Antibody variants against a helix-turn-helix transcriptional regulator

The target is a helix-turn-helix transcriptional regulator from Verrucomicrobiaceae, or possibly one domain of it. The site is a mostly helical surface, with some adjoining loop, that mixes nonpolar and charged side chains.

Target sequence: MNSGSRPVVGRADIGTALSYISRHACEGLTPARVVKETQQVSLPRFSRSFLAATGLTLRAAIRQCQLEEVRRLLLRTELTPDFIAGQCGFRGLREATRAFLDAGCEVPHALRPRPDHAAVDTRRLTRPMQ

The binder is an antibody Fv, and its starting heavy and light chains are: VH: EVQLLESGGGLVQPGGSLRLSCAASGFTVSNSWMSWVRQAPGKGLEWVSTIVRGDGGTYDAESVKGRFTISRDNSKNTLYLQMNSLRAEDTAVYYCAKGPPGFRGFYDYDGKNPWGQGTLVTVSS VL: QSALTQPRSVSGSPGQSVTISCTGTRSDVGSYPGVSWYQQHPGKAPKVIIYDVDERPSGVPDRFSGSKSGNTASLTISGLQAEDEADYYCSALVDLEILFGGGTKVTVL

Predicted structure:
Amino acid sequence: MNSGSRPVVGRADIGTALSYISRHACEGLTPARVVKETQQVSLPRFSRSFLAATGLTLRAAIRQCQLEEVRRLLLRTELTPDFIAGQCGFRGLREATRAFLDAGCEVPHALRPRPDHAAVDTRRLTRPMQ
Amino acid sequence: EVQLLESGGGLVQPGGSLRLSCAASGFTVSNSWMSWVRQAPGKGLEWVSTIVRGDGGTYDAESVKGRFTISRDNSKNTLYLQMNSLRAEDTAVYYCAKGPPGFRGFYDYDGKNPWGQGTLVTVSS
Amino acid sequence: QSALTQPRSVSGSPGQSVTISCTGTRSDVGSYPGVSWYQQHPGKAPKVIIYDVDERPSGVPDRFSGSKSGNTASLTISGLQAEDEADYYCSALVDLEILFGGGTKVTVL
């Protein structure tokens, strides 16, 4: 870590990180990888600058992109909720559900626990009709 | 039921000051990015200022930097825009909006992007 | 402040499709994660009809669709109806600043 002469973290650096997170969030992305791949400053320094600039930690930003991808796939595909959770970087449906709760988001209905596995085709999610 | 209601617009002379308010209900403004966007008569939309969630960091359009200050009062769940050194080109309808528009869910946790109905500011001698 | 470029107007007959382009003046518009589209009828506040490139909020008809290729986003209105006559704006977040396009007037013939 170079602490003697420090590059300034600017708006473009934050923008680059946001773009990287958006493209890679579902691939097991970590804050350390974001900084390693996109920045010239240390993880602690960039993390502070990122939080100040966006109001979100790097971890929260990654998680929000994962959750939006879960919502998108639930609405637009016939994939099962458990498969979708895996595609978005979660170990399974329970972890994805907890991530929605931890972010203060309403849990999508298709992810909620089901006591009966009878023939509800959760892979067939469509947008609500007007 | 997310609602935003702007107030505080009016007629003001060049060089004057005005403070706009945006009362929010159905969500907590300190947990969201909040923005002011304006529209001059017959013109398009122009971003004015944004306050990010949490600690109150702000971003201003170059045209208003140093003259306008976005802020919020969390106890009143209300967003403000303090406008100083007003110019004729500041004449517009001013909207408040939740979140930055157009981002992949990142700044708007539930995908909602409500706007208020606007408040008119007229800067004329 | 950089503008996103939109055509000034487009028109179509009822039932046809129209497409509105939104092109950034910087190559990195296509690198940012999201573009949104707003519909504005005269005298009304803007209403988001597409966010995150191609997502529709609840209540927006599925004849509105969005896409992005390179540095250009597109809004397509299929099955054009009289109530679609309005101004349409694209928007993106670039370097933590919000950009709007100049707006496109859609006319239904």

Numbering runs sequentially along each chain rather than by an antibody scheme. Residues marked heavy or light belong to the binder. All structures and binding changes here are computed predictions, not observations. Each variant is built on and compared with the reference, the best design so far.

1. What happens on changing heavy tryptophan 33 to isoleucine, heavy arginine 104 to leucine and heavy tyrosine 109 to glutamate? Predicted affinity falls sharply. In the reference, heavy Trp33 packs against target Thr54 and hydrogen-bonds to its backbone, while heavy Arg104 forms a salt bridge with target Glu69. Heavy Tyr109 rests on target Gln64 and Cys105 and makes a backbone hydrogen bond to Arg71. The variant cannot be placed reliably, and the loss could stem from either missing ring or the altered charges.

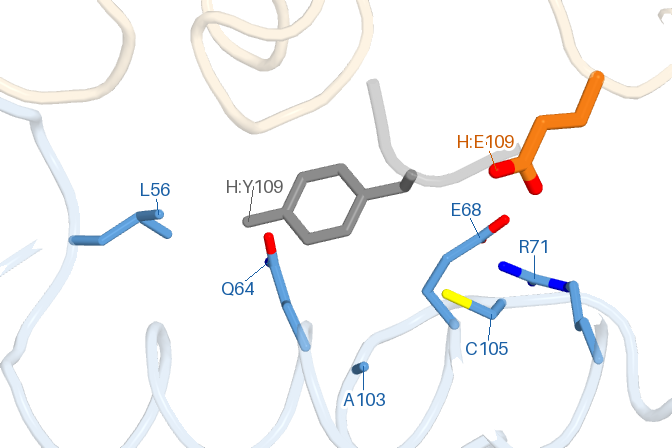
Heavy Tyr109 to glutamate, overlaid on the reference pose near target Gln64, Glu68, Arg71 and Cys105, with the old side chain gray, the new one orange and target residues blue. Each close-up shows one of several predicted models, with close polar atoms joined by dashes; a bond that most other predictions lack is treated as absent in the text.

2. How does changing light proline 33 to leucine fare? Predicted binding is much weaker. The proline, in CDR-L1, lies against target Ser19, and with leucine no dependable pose emerges. Leucine is bulkier and does not restrain the backbone as proline does, so fit or loop shape may suffer.

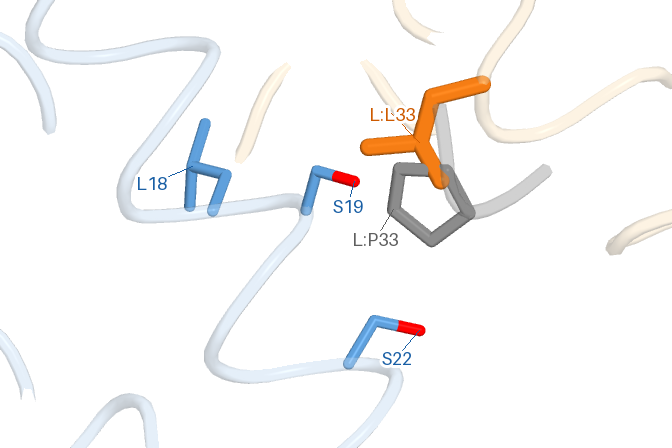
Light Pro33 to leucine, overlaid on the reference pose beside target Leu18, Ser19 and Ser22.

3. What follows from changing heavy arginine 104 to lysine, light serine 31 to aspartate and light proline 33 to aspartate? The variant underperforms badly in silico. Lysine keeps the positive charge that pairs with target Glu69, while the aspartates put negative charges where the reference has only light or neutral contact with target Ser19. The pose is uncertain, and no single change can be blamed.

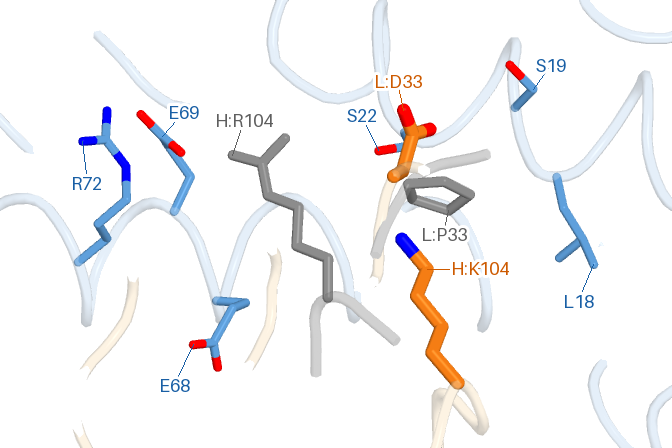
Heavy Arg104 to lysine and light Pro33 to aspartate, overlaid on the reference pose with target Ser19, Glu68, Glu69 and Arg72.

4. What about light proline 33 to aspartate, light aspartate 95 to glycine and light glutamate 97 to glycine? Predicted affinity falls steeply. In the reference's CDR-L3, Asp95 touches target Ala12 and Glu97 pairs with target Arg11. Glycines offer neither contact and, together with the loss of proline, may loosen both light loops. No trustworthy pose remains to separate these effects.

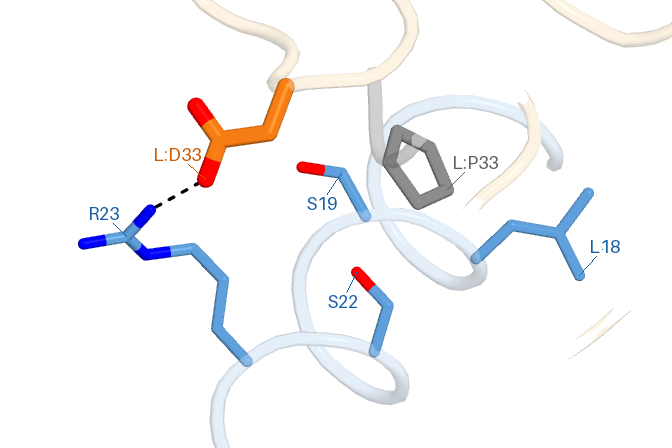
Light Pro33 to aspartate, with target Leu18, Ser19, Ser22 and Arg23.

5. What does changing heavy arginine 104 to tyrosine do? It makes predicted binding far weaker. The arginine, in CDR-H3, sits unfavorably near target Arg72 but bridges to target Glu69. Tyrosine removes both repulsion and attraction, and its pose is unresolved. A large neutral ring probably suits this acidic patch poorly.

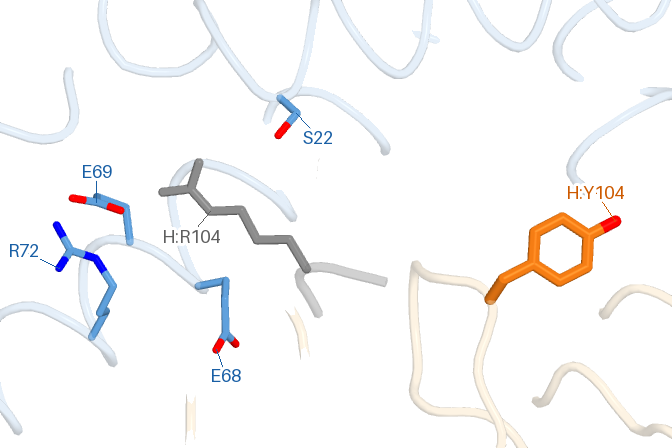
Heavy Arg104 to tyrosine, overlaid on the reference pose near target Glu68, Glu69 and Arg72.

6. What is the effect of light aspartate 95 to methionine? A large fall in predicted affinity results, leaving no reliable pose. Methionine might seem a good partner for target Ala12, which the aspartate touches, so that contact does not explain the loss. The short acidic side chain may help shape the loop or complement nearby target Arg11.

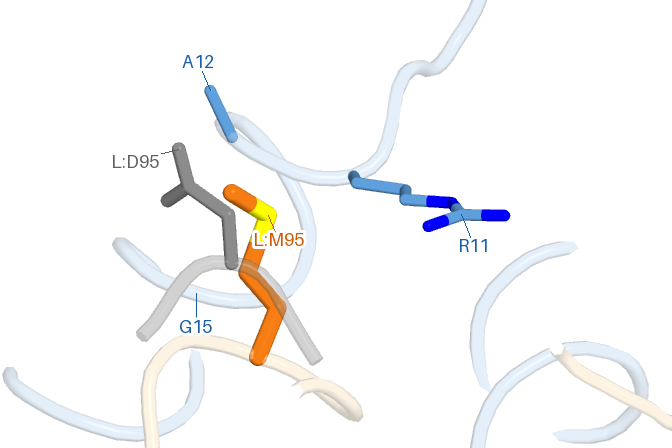
Light Asp95 to methionine, overlaid on the reference pose beside target Arg11, Ala12 and Gly15.

7. How do heavy phenylalanine 106 to threonine, heavy tyrosine 109 to phenylalanine and light tyrosine 51 to asparagine fare together? They underperform by a wide margin in silico. Heavy Phe106 covers target Leu18, Leu56 and Ala61, a nonpolar patch that small, polar threonine would fill poorly. Heavy 109 loses only a hydroxyl, and the framework residue light Tyr51 merely grazes target Glu68. Lost nonpolar packing is plausible, but the changes are confounded and the pose is unclear.

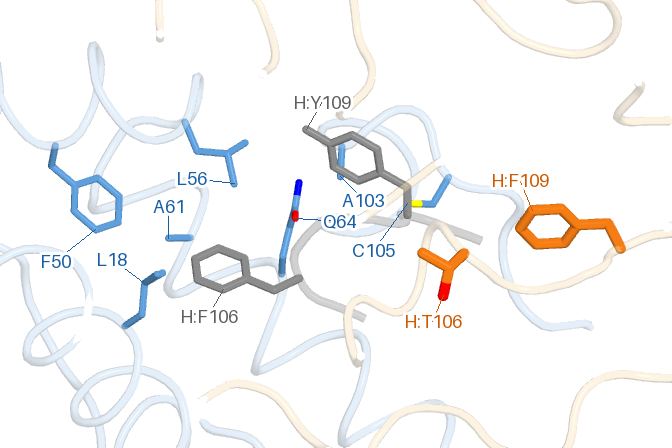
Heavy Tyr109 to phenylalanine and Phe106 to threonine, overlaid on the reference pose with target Leu18, Leu56, Ala61, Gln64 and Cys105.

8. What happens with heavy arginine 104 to lysine alone? Predicted affinity rises. Lysine keeps the salt bridge to target Glu69, adds packing against Glu68 and avoids the close approach to Arg72. Its smaller charged tip seems to reach the acids with less repulsion, which points to the light-chain changes as the trouble in variant 3. This design becomes the reference.

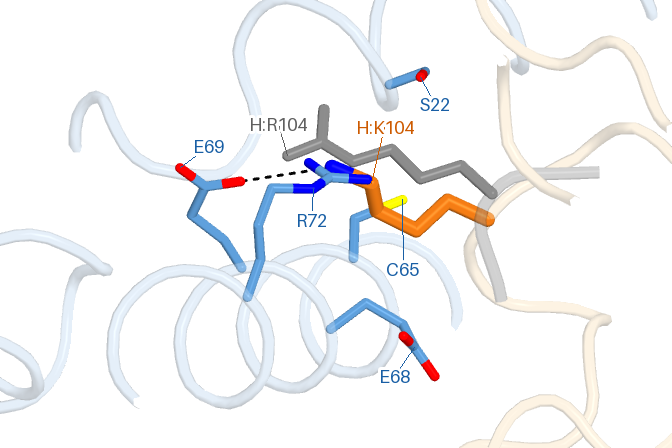
Heavy Arg104 to lysine, with target Cys65, Glu68, Glu69 and Arg72.

9. What comes of changing heavy glycine 102 to methionine? Predicted binding is far weaker. This CDR-H3 glycine has no consistent contact with the target, and the variant has no settled pose, so contacts offer no explanation. The loop, as it stands, may not accommodate a side chain there.

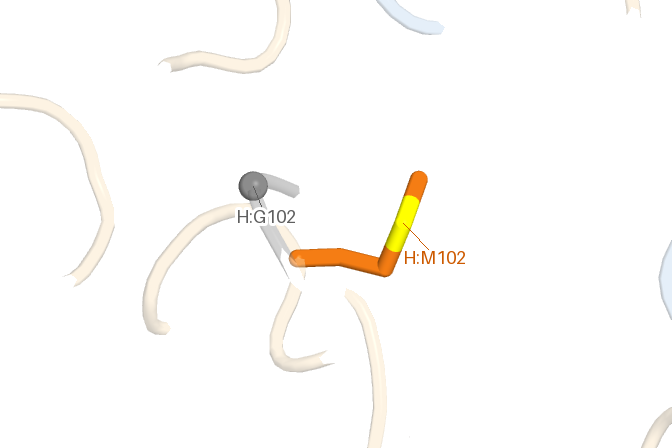
Heavy Gly102 to methionine, overlaid on the reference pose, with no target residue close enough to draw.

10. How does light proline 33 to leucine behave alongside heavy Lys104? Predicted affinity again falls sharply, and the pose is unreliable. In this reference the proline only brushes target Ser19 and Ser22, suggesting that it matters more for loop shape than for direct contact.

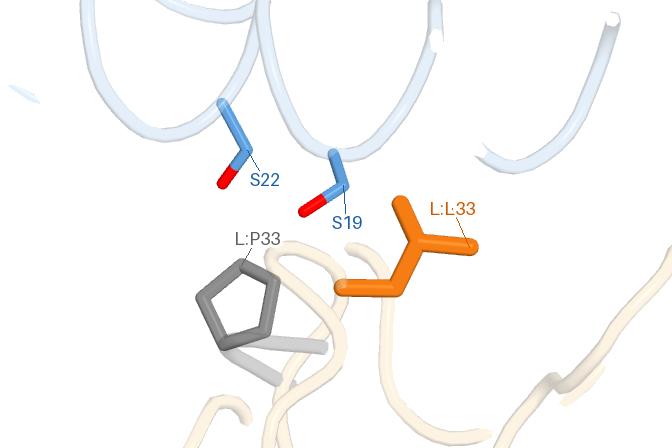
Light Pro33 to leucine, overlaid on the reference pose beside target Ser19 and Ser22.

11. What if heavy glycine 102 to methionine, light proline 33 to leucine and light leucine 96 to isoleucine are combined? The variant underperforms in silico, and it binds in a different modelled pose. Light Leu96 packs against target Arg11 and Ile14, whereas the isoleucine meets Gly15 and Leu18. Light Leu33 just grazes target Leu18, and heavy Met102 finds no lasting partner. The shifted arrangement apparently accommodates these side chains without repaying what it gives up.

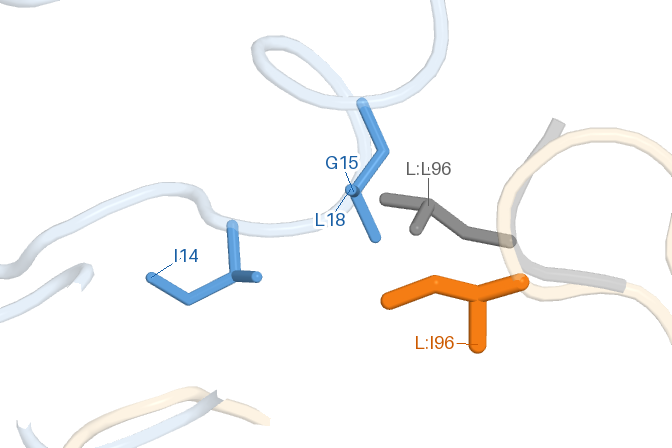
Light Leu96 to isoleucine, with the old binder overlaid on the new pose near target Ile14, Gly15 and Leu18.

12. What results from heavy lysine 104 to arginine, heavy aspartate 110 to asparagine and light aspartate 95 to asparagine? Predicted binding is much weaker, with no clear pose. Arginine undoes the earlier gain at target Glu68 and Glu69. Light 95 loses its charge beside target Ala12, as does heavy 110, which has no regular target contact. Their separate contributions are unknown.

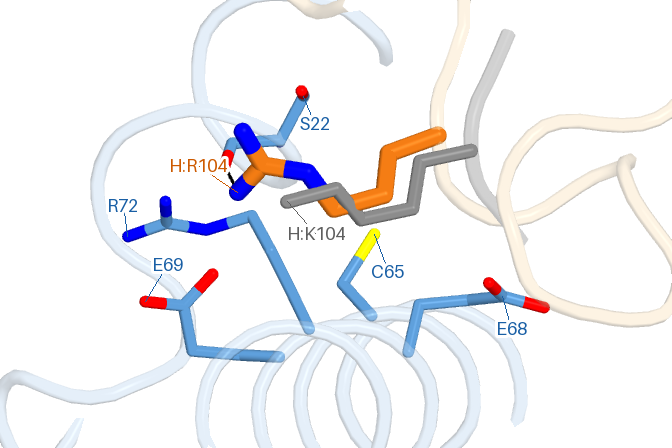
Heavy Lys104 to arginine, with target Cys65, Glu68, Glu69 and Arg72.

13. What about heavy tyrosine 59 to aspartate, heavy tyrosine 109 to histidine and light aspartate 95 to glutamate? Predicted affinity falls a long way. Heavy Tyr59, in CDR-H2, lies on target Arg11 and Ala53 and hydrogen-bonds to the Ala53 backbone, a span aspartate is probably too short to cover. The ring facing target Cys105 also shrinks, and the acid beside target Ala12 lengthens. With the pose in doubt, any could contribute.

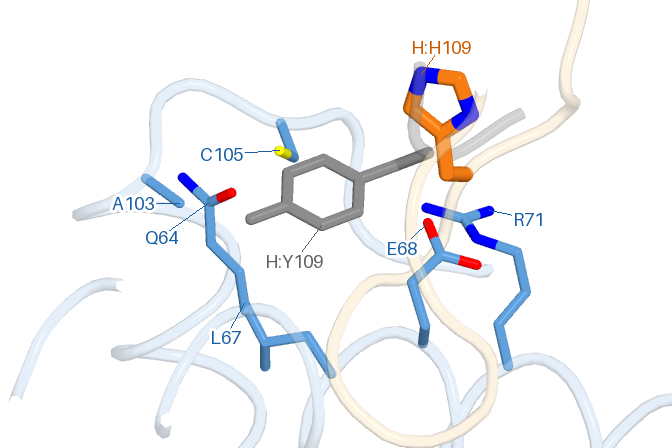
Heavy Tyr109 to histidine, overlaid on the reference pose near target Gln64, Glu68, Arg71 and Cys105.

14. How does the design respond to heavy glycine 57 to isoleucine, heavy tyrosine 109 to glutamine and light proline 33 to tyrosine? It underperforms severely in silico and cannot be placed with confidence. Heavy Gly57 makes a backbone-to-backbone hydrogen bond with target Ala52, a close approach that branched isoleucine could disturb. The variant also removes the ring on target Cys105 and adds bulk near target Ser19 and Ser22, so the cause stays open.

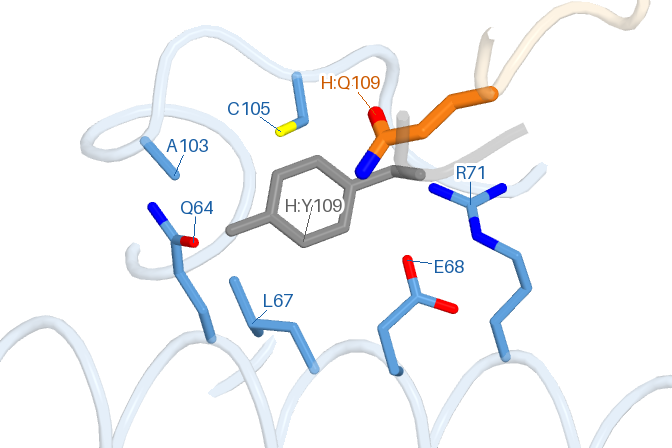
Heavy Tyr109 to glutamine, overlaid on the reference pose near target Gln64, Glu68, Arg71 and Cys105.

15. What do heavy tyrosine 59 to methionine, light aspartate 52 to tyrosine and light aspartate 54 to glutamine do? Predicted binding becomes far weaker. Methionine cannot make tyrosine's side-chain hydrogen bonds near target Ala53, and glutamine cannot replace the salt bridge from light Asp54, in CDR-L2, to target Arg76. Light Asp52 has no stable contact to lose. These are candidate causes only, since no credible pose is found.

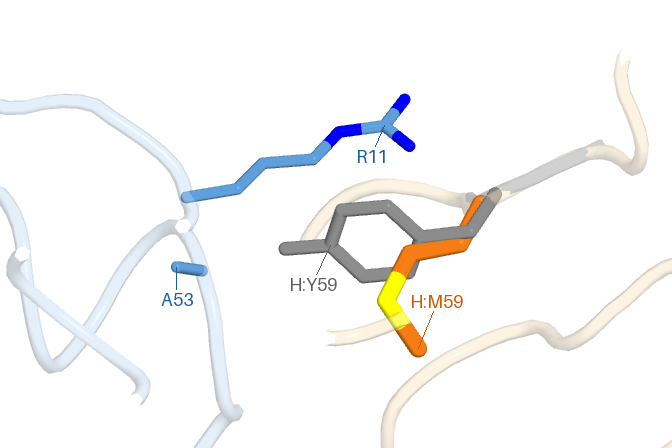
Heavy Tyr59 to methionine, overlaid on the reference pose beside target Arg11 and Ala53.

16. What follows from heavy proline 100 to serine, heavy glycine 102 to methionine and heavy aspartate 110 to asparagine? Predicted affinity rises. None of the three old residues contacts the target consistently, but heavy Met102 now packs against target Leu18, Ala61, Gln64 and Cys65, a largely nonpolar surface suited to its flexible side chain. Heavy Pro101 gains contact with target Gln64, heavy Asn110 grazes target Arg71 and Glu106, and heavy Ser100 stays clear. In exchange, heavy Trp33 loses its hydrogen bond to target Thr54, and heavy Phe106 leaves target Leu56. Methionine alone underperforms in variant 9, so its companions may let the loop rearrange to present it, though neither is tested alone. All three changes are kept.

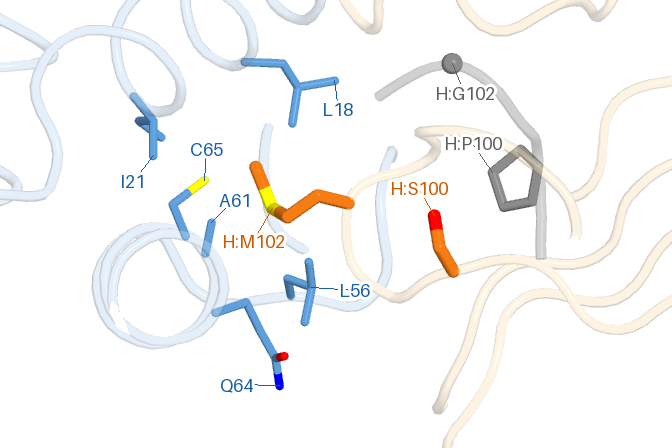
Heavy Gly102 to methionine and Pro100 to serine, with the old binder overlaid on the new pose near target Leu18, Ala61, Gln64 and Cys65.

Variant 16 is the best design overall, with a confidently modelled interface and far stronger predicted binding than the start. It carries heavy Ser100, Met102, Lys104 and Asn110, all in CDR-H3.

Final sequences: VH: EVQLLESGGGLVQPGGSLRLSCAASGFTVSNSWMSWVRQAPGKGLEWVSTIVRGDGGTYDAESVKGRFTISRDNSKNTLYLQMNSLRAEDTAVYYCAKGSPMFKGFYDYNGKNPWGQGTLVTVSS VL: QSALTQPRSVSGSPGQSVTISCTGTRSDVGSYPGVSWYQQHPGKAPKVIIYDVDERPSGVPDRFSGSKSGNTASLTISGLQAEDEADYYCSALVDLEILFGGGTKVTVL

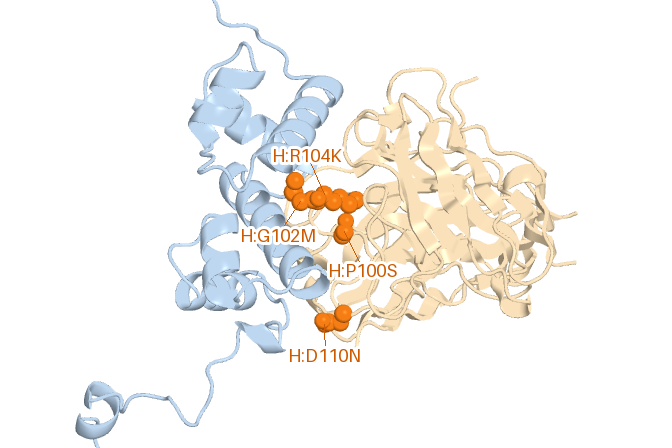
The whole final complex, with the target pale blue, the binder pale orange and side chains that differ from the start as orange spheres.

The predictions favor a binder that covers the target's nonpolar patch and matches the charges around it. At heavy 102 they favor methionine against target Leu18, Ala61, Gln64 and Cys65, but only in company with the changes at heavy 100 and 110. At heavy 104 they prefer lysine to arginine or tyrosine for the target's acidic pair, with the final salt bridge going to Glu68.

The remaining contacts are inherited, and mostly not tested singly. Heavy Tyr59 and Tyr109 supply rings against target Arg11 and Cys105, and light Tyr32 lies across target Leu18, Ser19 and Ser22. Heavy Arg53, Gly57 and Tyr59 hydrogen-bond to the target backbone between Ala52 and Gly55. Acidic light Glu97 and Glu55 pair with target Arg11 and Arg76, while light Leu96 packs on target Arg11 and Ile14. The predictions discourage replacing light Pro33 or Asp95, stripping interface rings or salt bridges, and adding bulk to CDR-H3 without regard to the rest of the loop.